User: A phenylalanine with several arginines nearby marks this site on the toluene transporter from Telmatospirillum siberiense. What does the site ask of a 71-residue minibinder?

Target: MLTRRTVMTTIAFASCLMTSPGLIRCAWAQADERAVAFIKGTSDQLVAIANDEGSQQQKRHRLREVIDASVDVDDIAHFCLGRFWRIATPDQQADYLALFHDLLVTKIASHLGDYQGVRVIMGQARASGDTEIVITKVVRPENPVIQVEWVISIATGSPRIVDLLAEGTSLRLTQRADFASYLTHHQYNVQDLIDGMRHLVALNGS

Starting binder: MTREEKLERVFDELRRRLGGDFDPDIDDDERAAFELGAGSSEEGIELILRSYLPDPDEVEDALADLLEELE

Here is the predicted structure of the unmutated complex.
Amino acid sequence: MLTRRTVMTTIAFASCLMTSPGLIRCAWAQADERAVAFIKGTSDQLVAIANDEGSQQQKRHRLREVIDASVDVDDIAHFCLGRFWRIATPDQQADYLALFHDLLVTKIASHLGDYQGVRVIMGQARASGDTEIVITKVVRPENPVIQVEWVISIATGSPRIVDLLAEGTSLRLTQRADFASYLTHHQYNVQDLIDGMRHLVALNGS
Amino acid sequence: MTREEKLERVFDELRRRLGGDFDPDIDDDERAAFELGAGSSEEGIELILRSYLPDPDEVEDALADLLEELE
């Protein structure tokens, strides 16, 4: 008399069928929602700074805080130096990173006045390799709508912006090409780039 | 043509022109750029070529050759 074998086997098979593709899609939807929320929060802060009545020094300070919290500036700077990173000494790498950070903040701050009255319309997010991309539309009064794609990495443990695609063109690729052109005309001397960056920082009163 | 096929054609062109100066670690960075989509547009391909090729005439020649192949 054996009364138990078939029923137990059936129960085990039912448990194995609980894995479904829906769990994979839910994970993607949660990553997309976090990326959109991150860009919405960041863009809301940038819009608030652009519309603020405060002094340029106050706007620059607030902008630096947003950049430090939201942008992986060191990753972008490293990418922009490209193959020349390896020929820079550790001291040159440190100087370059600090100057890049200052110039990035100054460049964004100098253009904030162009974005008064701006609205940022959230679009879809998508995964791309190890990054998420959030599509947005930037609407300025009396200007064409600009599509901006925000490229986000979690490599540092929290979401950080590592690139922008303005009308499909990568900003970090553009800067990399400009540095490569500069260095080529300066005999690949990274110190000449650093000295030029330091001069620009001094001219801008950063 | 797929993004991966375009990437291989761009890297083949760079290997042909640069030889041993084409750094594999920088190649991984270019793969990341192509995965973002920006590196596979005509503007993006030109920017990658400008990052490696110092002579503007060489960039123009390489871009022209690649665009004929990529159609």

Reply: All structures and outcomes here are computed, and none is measured. Every swap is in the binder, and residues numbered 79 or higher are the target's. The binder faces the site mainly with its second and third helices and neighboring loops.

User: Is the mutant with aspartate 23 to glutamate and proline 54 to glycine a downgrade from the start?

Reply: No, it is a large predicted upgrade, and both swaps carry forward. Both lie in loops. Position 23 loses its salt bridge to Arg86, and Gly54 only grazes Thr184 and His185, whereas proline rested on Thr184. Meanwhile Glu30 and Phe34 gain packing against Phe79, and Leu47 against Ala177. A more flexible loop may let the helices settle, but neither swap can take the credit alone.

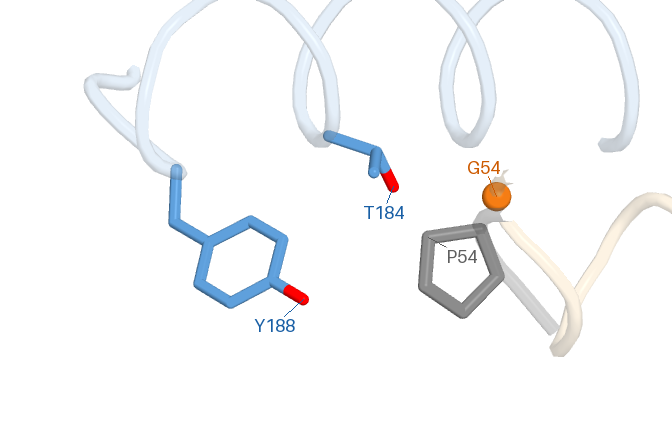
Proline 54 to glycine near Thr184 and Tyr188, with the old side chain gray, the new one orange and target residues blue. Only one of the repeated predictions is pictured each time, with dashes for its possible hydrogen bonds; the text follows the consensus of the predictions, so the two can differ.

User: How is binding affected by glutamate 58 to aspartate?

Reply: Negatively, by a large predicted margin. Neither residue, in the fourth helix, holds a target contact, yet Phe34 leaves Phe79, Ser40 leaves Gly168 and Ile48 leaves Leu173. Aspartate is a poorer helix former, so the effect may pass through the fold.

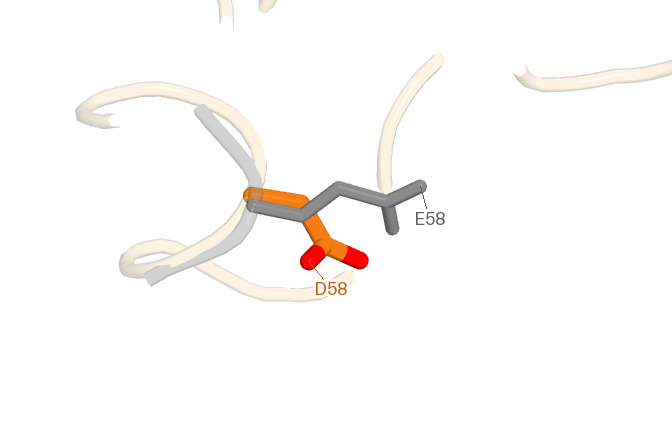
Glutamate 58 to aspartate, with the old binder laid onto the new pose and no target residue close enough to draw.

User: With alanine 33 to valine and serine 51 to proline, is binding tighter or looser?

Reply: Much looser in the prediction, with no reliable bound arrangement. Ala33 in the second helix lay against Phe79, and Ser51 in the third hydrogen-bonded to Arg83 through its backbone. Branched valine and rigid proline can each strain a helix, so either could be responsible.

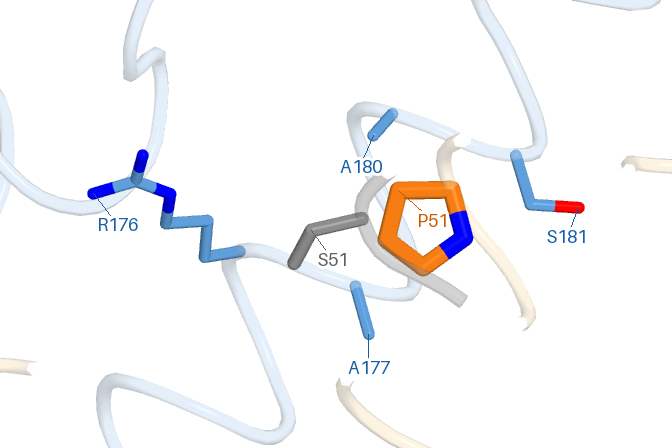
Serine 51 to proline near Arg176, Ala177, Ala180 and Ser181.

User: Where does leucine 47 to threonine stand against the best design so far?

Reply: Far behind, and the prediction finds no convincing placement. Leu47 reaches from the third helix to Leu173, Thr174 and Ala177. Threonine is shorter and more polar, and probably cannot cover that hydrophobic patch.

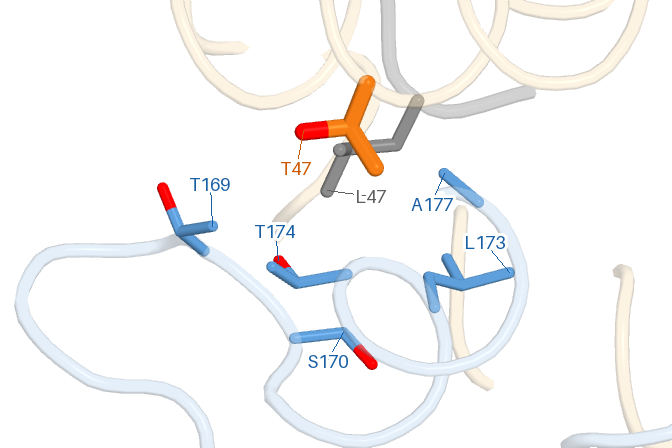
Leucine 47 to threonine beside Leu173, Thr174 and Ala177.

User: Is glycine 37 to alanine an improvement?

Reply: Yes, a predicted improvement, and it is kept. Both residues only brush Leu173, so alanine may work by steadying the second helix. Asp25 and Tyr52 gain packing on Arg83, while the Phe34–Phe79, Ser40–Gly168 and Leu47–Ala177 contacts drop away.

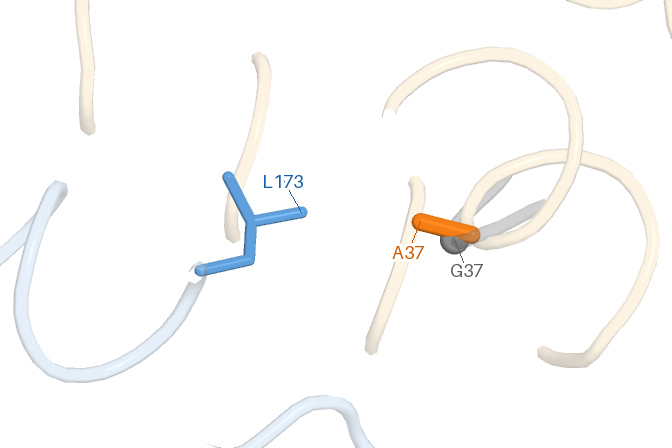
Glycine 37 to alanine beside Leu173.

User: Should valine 59 to alanine count as a downgrade?

Reply: No, it is a predicted upgrade and joins the best design so far. This fourth-helix position has no stable target contact either way. Hydrogen bonds appear from Glu43 to Thr169, Arg50 to Ser181 and the Tyr52 backbone to Arg83, while Asp25 and Tyr52 stop packing on Arg83. Smaller, helix-friendly alanine may subtly reseat the binder.

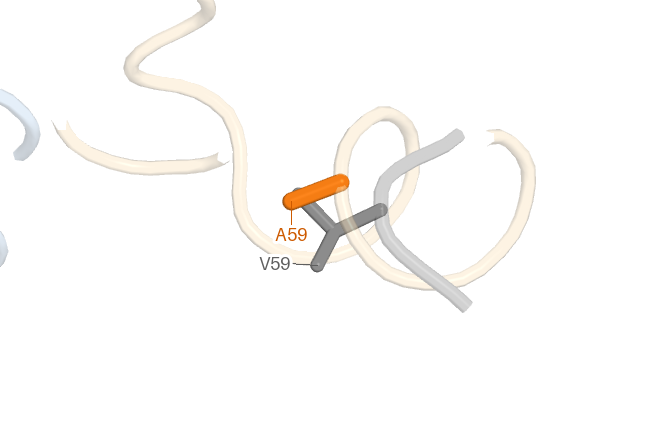
Valine 59 to alanine, with no target residue near enough to show.

User: What does phenylalanine 34 to tryptophan do to binding?

Reply: It is predicted to weaken it greatly. Phe34, in the second helix, rests on Leu173 and Arg176. Tryptophan keeps both and adds Phe79, so the contacts alone don't explain the loss. The larger ring may fit awkwardly.

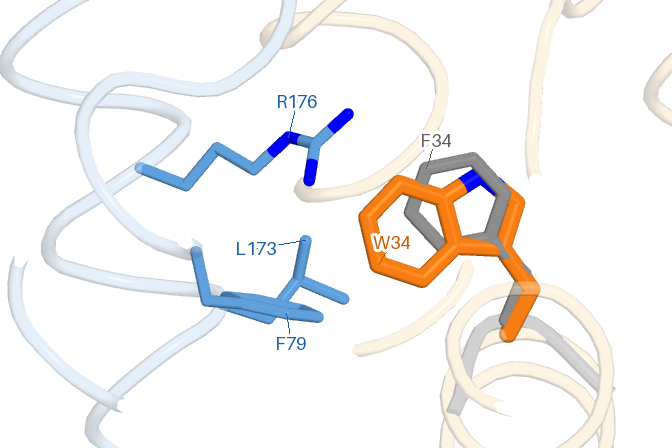
Phenylalanine 34 to tryptophan among Phe79, Leu173 and Arg176.

User: Is the serine 51 to leucine mutant tighter or looser?

Reply: Looser, as modelled. Leucine leans on Arg176 and gives up the backbone bond to Arg83. Leu36 gains Ile133, and Ser40 and Ser41 reach Gly168, but Arg50 loses its Ala177 packing and Ser181 bond, and Glu43 its Thr169 bond. The bulk seems to shift the third helix.

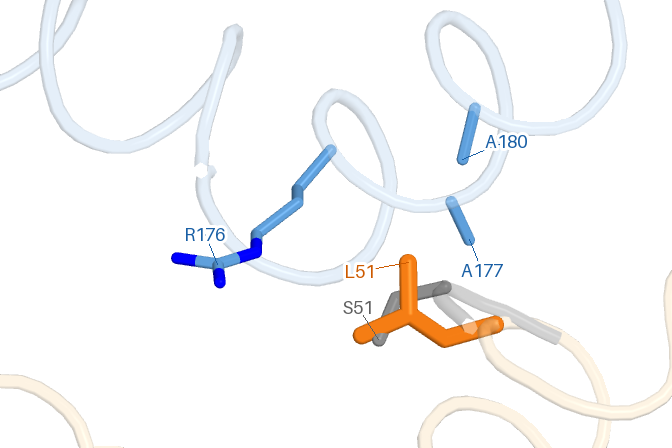
Serine 51 to leucine near Arg176, Ala177 and Ala180.

User: Where does lysine 6 to arginine stand?

Reply: Level in the prediction, so it is not adopted. This first-helix position stays positive and has no lasting target contact. Glu43 lets go of Thr169 at no evident cost.

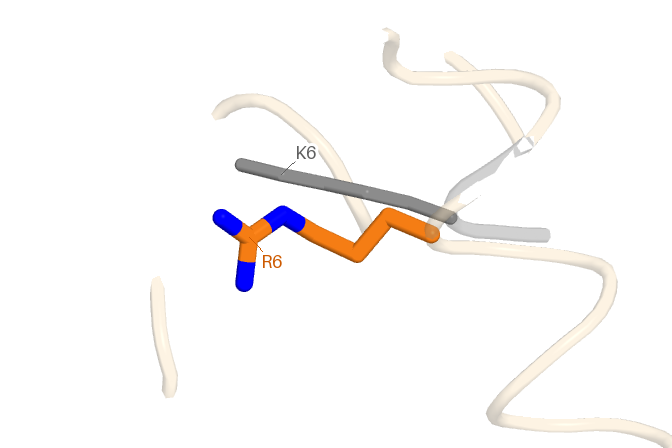
Lysine 6 to arginine, with no target residue within drawing range.

User: Does proline 56 to glutamate improve on the best design so far?

Reply: No, it is predicted to be on par, and proline stays. Pro56, in the fourth helix, skims Ser181, while glutamate holds no contact. Leu36 picks up Ile133, and the Gly54 backbone loses a hydrogen bond to Ser181.

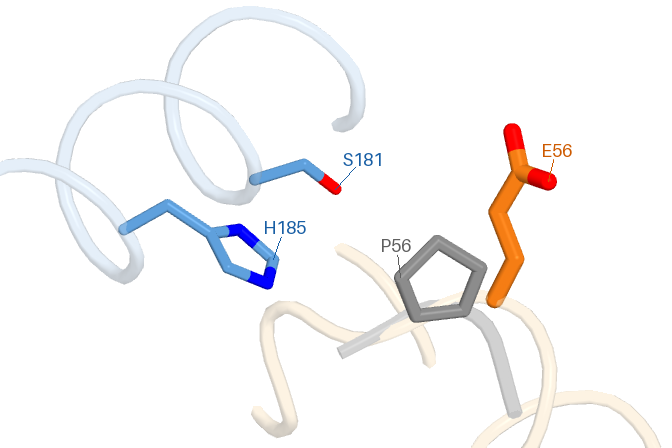
Proline 56 to glutamate near Ser181 and His185.

User: Is glutamate 30 to arginine with arginine 50 to glutamate a downgrade?

Reply: Yes, a severe predicted downgrade, with no dependable pose. Glu30 lay on Phe79 and formed a salt bridge with Arg176. Arg50 paired with Asp178, rested on Ala177, and hydrogen-bonded to its backbone and to Ser181. Each reversal would put like charges together, though their separate costs are unknown.

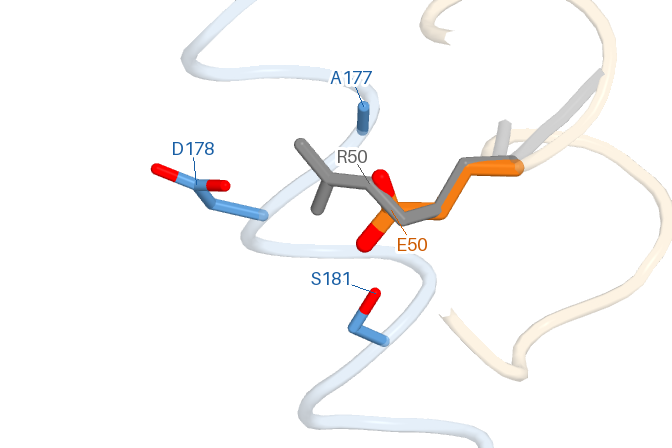
Arginine 50 to glutamate near Ala177, Asp178 and Ser181, with the mutant laid onto the earlier design's pose.

User: How is binding affected by aspartate 25 to phenylalanine plus alanine 33 to leucine?

Reply: It drops sharply in the prediction. Loop residue Asp25 had a salt bridge to Arg86, and phenylalanine finds no partner. Leu33 keeps Phe79 and adds Ser170, but packing of Phe34 on Arg176 and Glu43 on Thr169 disappears. Lost charge, crowding or both could be the cause.

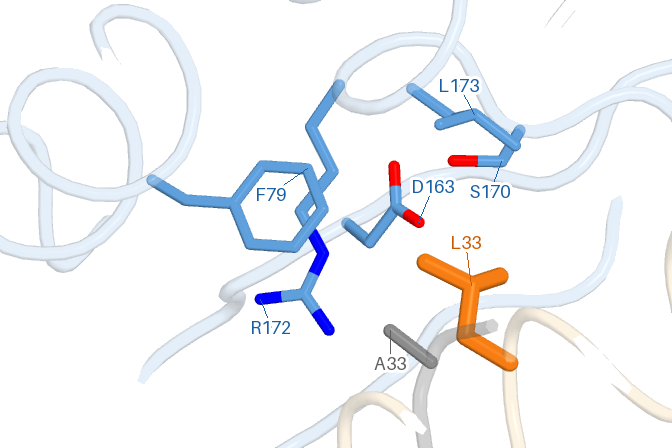
Alanine 33 to leucine near Phe79, Ser170 and Leu173.

User: Tighter or looser with glutamate 43 to tryptophan?

Reply: Neither; predicted affinity is about the same, so glutamate remains. Tryptophan in this third-helix position still lies against Thr169 but drops the hydrogen bond, suggesting that bond is dispensable.

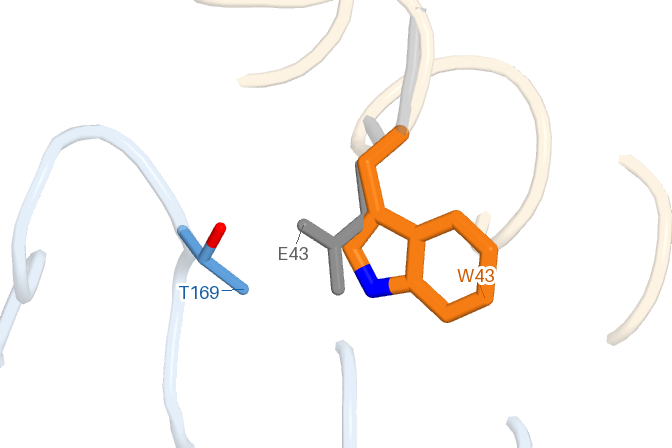
Glutamate 43 to tryptophan beside Thr169.

User: Where does proline 56 to arginine land?

Reply: Level with the best design so far, as computed, and it is not kept. The faint touch on Ser181 goes, and Leu36 gains Ile133. With glutamate also neutral here, charge seems to matter little.

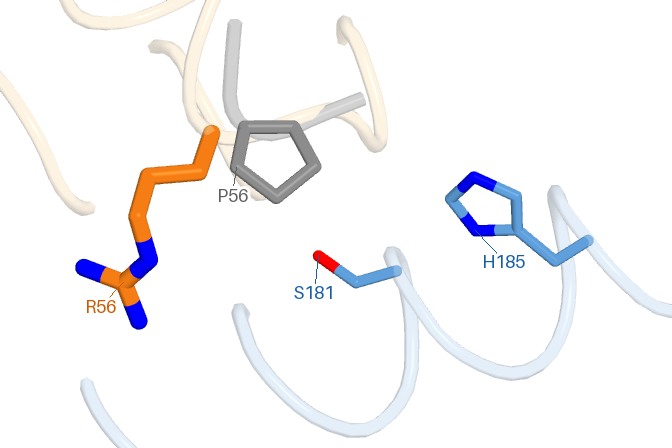
Proline 56 to arginine near Ser181 and His185.

User: Is isoleucine 26 to phenylalanine an improvement?

Reply: No, it is a predicted step backward. Ile26, in a loop, only grazes Arg176, and phenylalanine makes no stable contact. So small a contact change hardly explains the result.

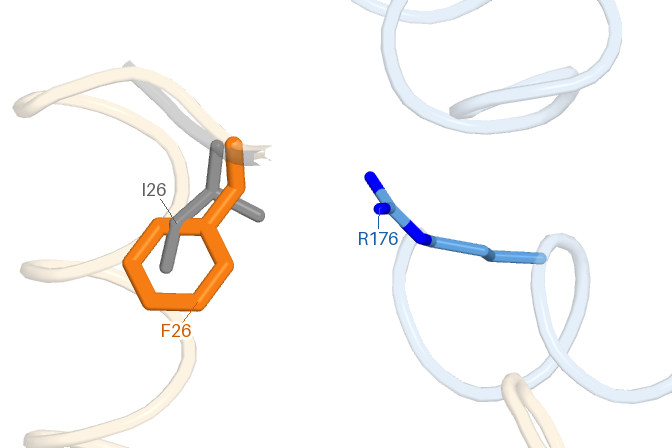
Isoleucine 26 to phenylalanine near Arg176.

User: Is glutamate 43 to asparagine with serine 51 to phenylalanine a downgrade?

Reply: Yes, a large one in the prediction. Asn43 keeps the Thr169 hydrogen bond but not the packing. Phe51 presses on Arg83, Arg176 and Ala180, while the backbone bonds from positions 51 and 52 to Arg83 vanish, as does the Arg50–Ser181 bond. Ile133 and Gly168 gain contacts, just as with leucine at 51. That resemblance points to bulk at 51, although asparagine may contribute.

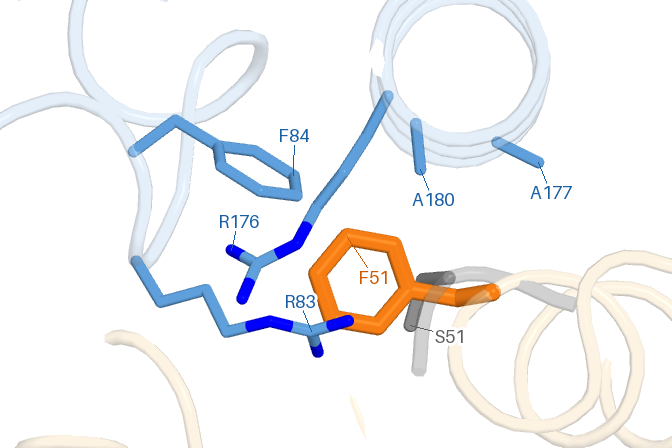
Serine 51 to phenylalanine among Arg83, Arg176 and Ala180.

User: How does tyrosine 52 to phenylalanine affect binding?

Reply: It doesn't, really, in the prediction, and tyrosine stays. This third-helix residue bonds to Arg83 through its backbone, which needs no side-chain hydroxyl. The bond survives, and Leu36 gains Ile133.

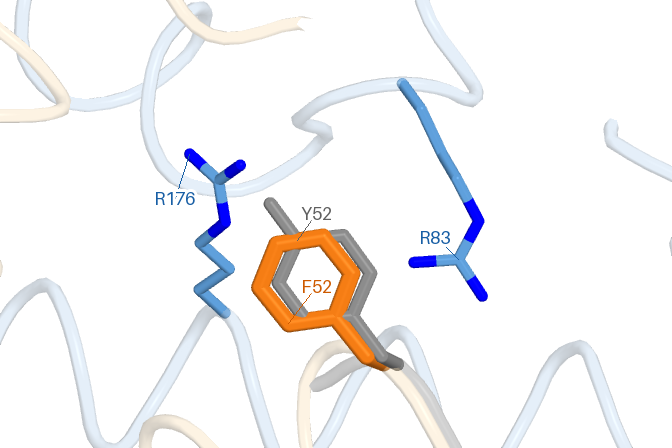
Tyrosine 52 to phenylalanine near Arg83 and Arg176.

User: Which design is best overall?

Reply: The one combining aspartate 23 to glutamate, glycine 37 to alanine, proline 54 to glycine and valine 59 to alanine. It is predicted to bind far better than the start, with a confidently modelled interface.

Final binder: MTREEKLERVFDELRRRLGGDFEPDIDDDERAAFELAAGSSEEGIELILRSYLGDPDEAEDALADLLEELE

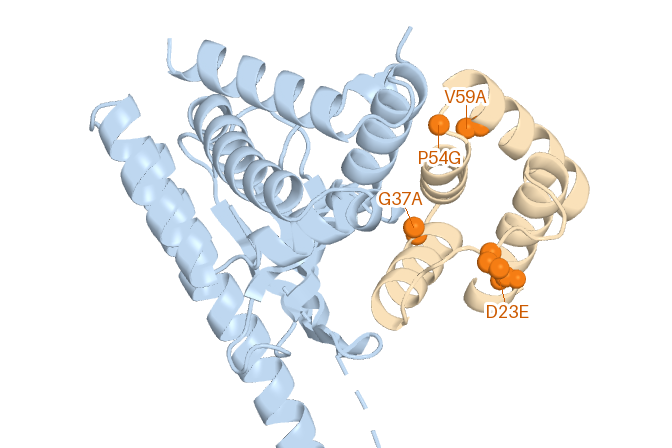
The final complex, with the target pale blue, the binder pale orange and side chains that differ from the start as orange spheres.

User: So what does this target want from a binder?

Reply: The predictions favor a closely fitted hydrophobic center: Leu47 on Leu173 and Thr174, Phe34 on Leu173 and Arg176, and Ala33 against Phe79. Around it they favor complementary charges, with Glu30 facing Arg176, Asp25 facing Arg86 and Arg50 facing Asp178, although these residues and Ala33 are only changed in paired swaps.

They also favor a small residue at 51, leaving the backbone at 51 and 52 free to meet Arg83, along with alanine at 37 and 59, glutamate at 58, and Gly54 with its partner swap Glu23. Positions 6, 43, 52 and 56 tolerate the single swaps tried. The changes to avoid are threonine at 47, tryptophan at 34, bulk at 51, phenylalanine at 26, aspartate at 58, and reversing the charges at 30 and 50 together.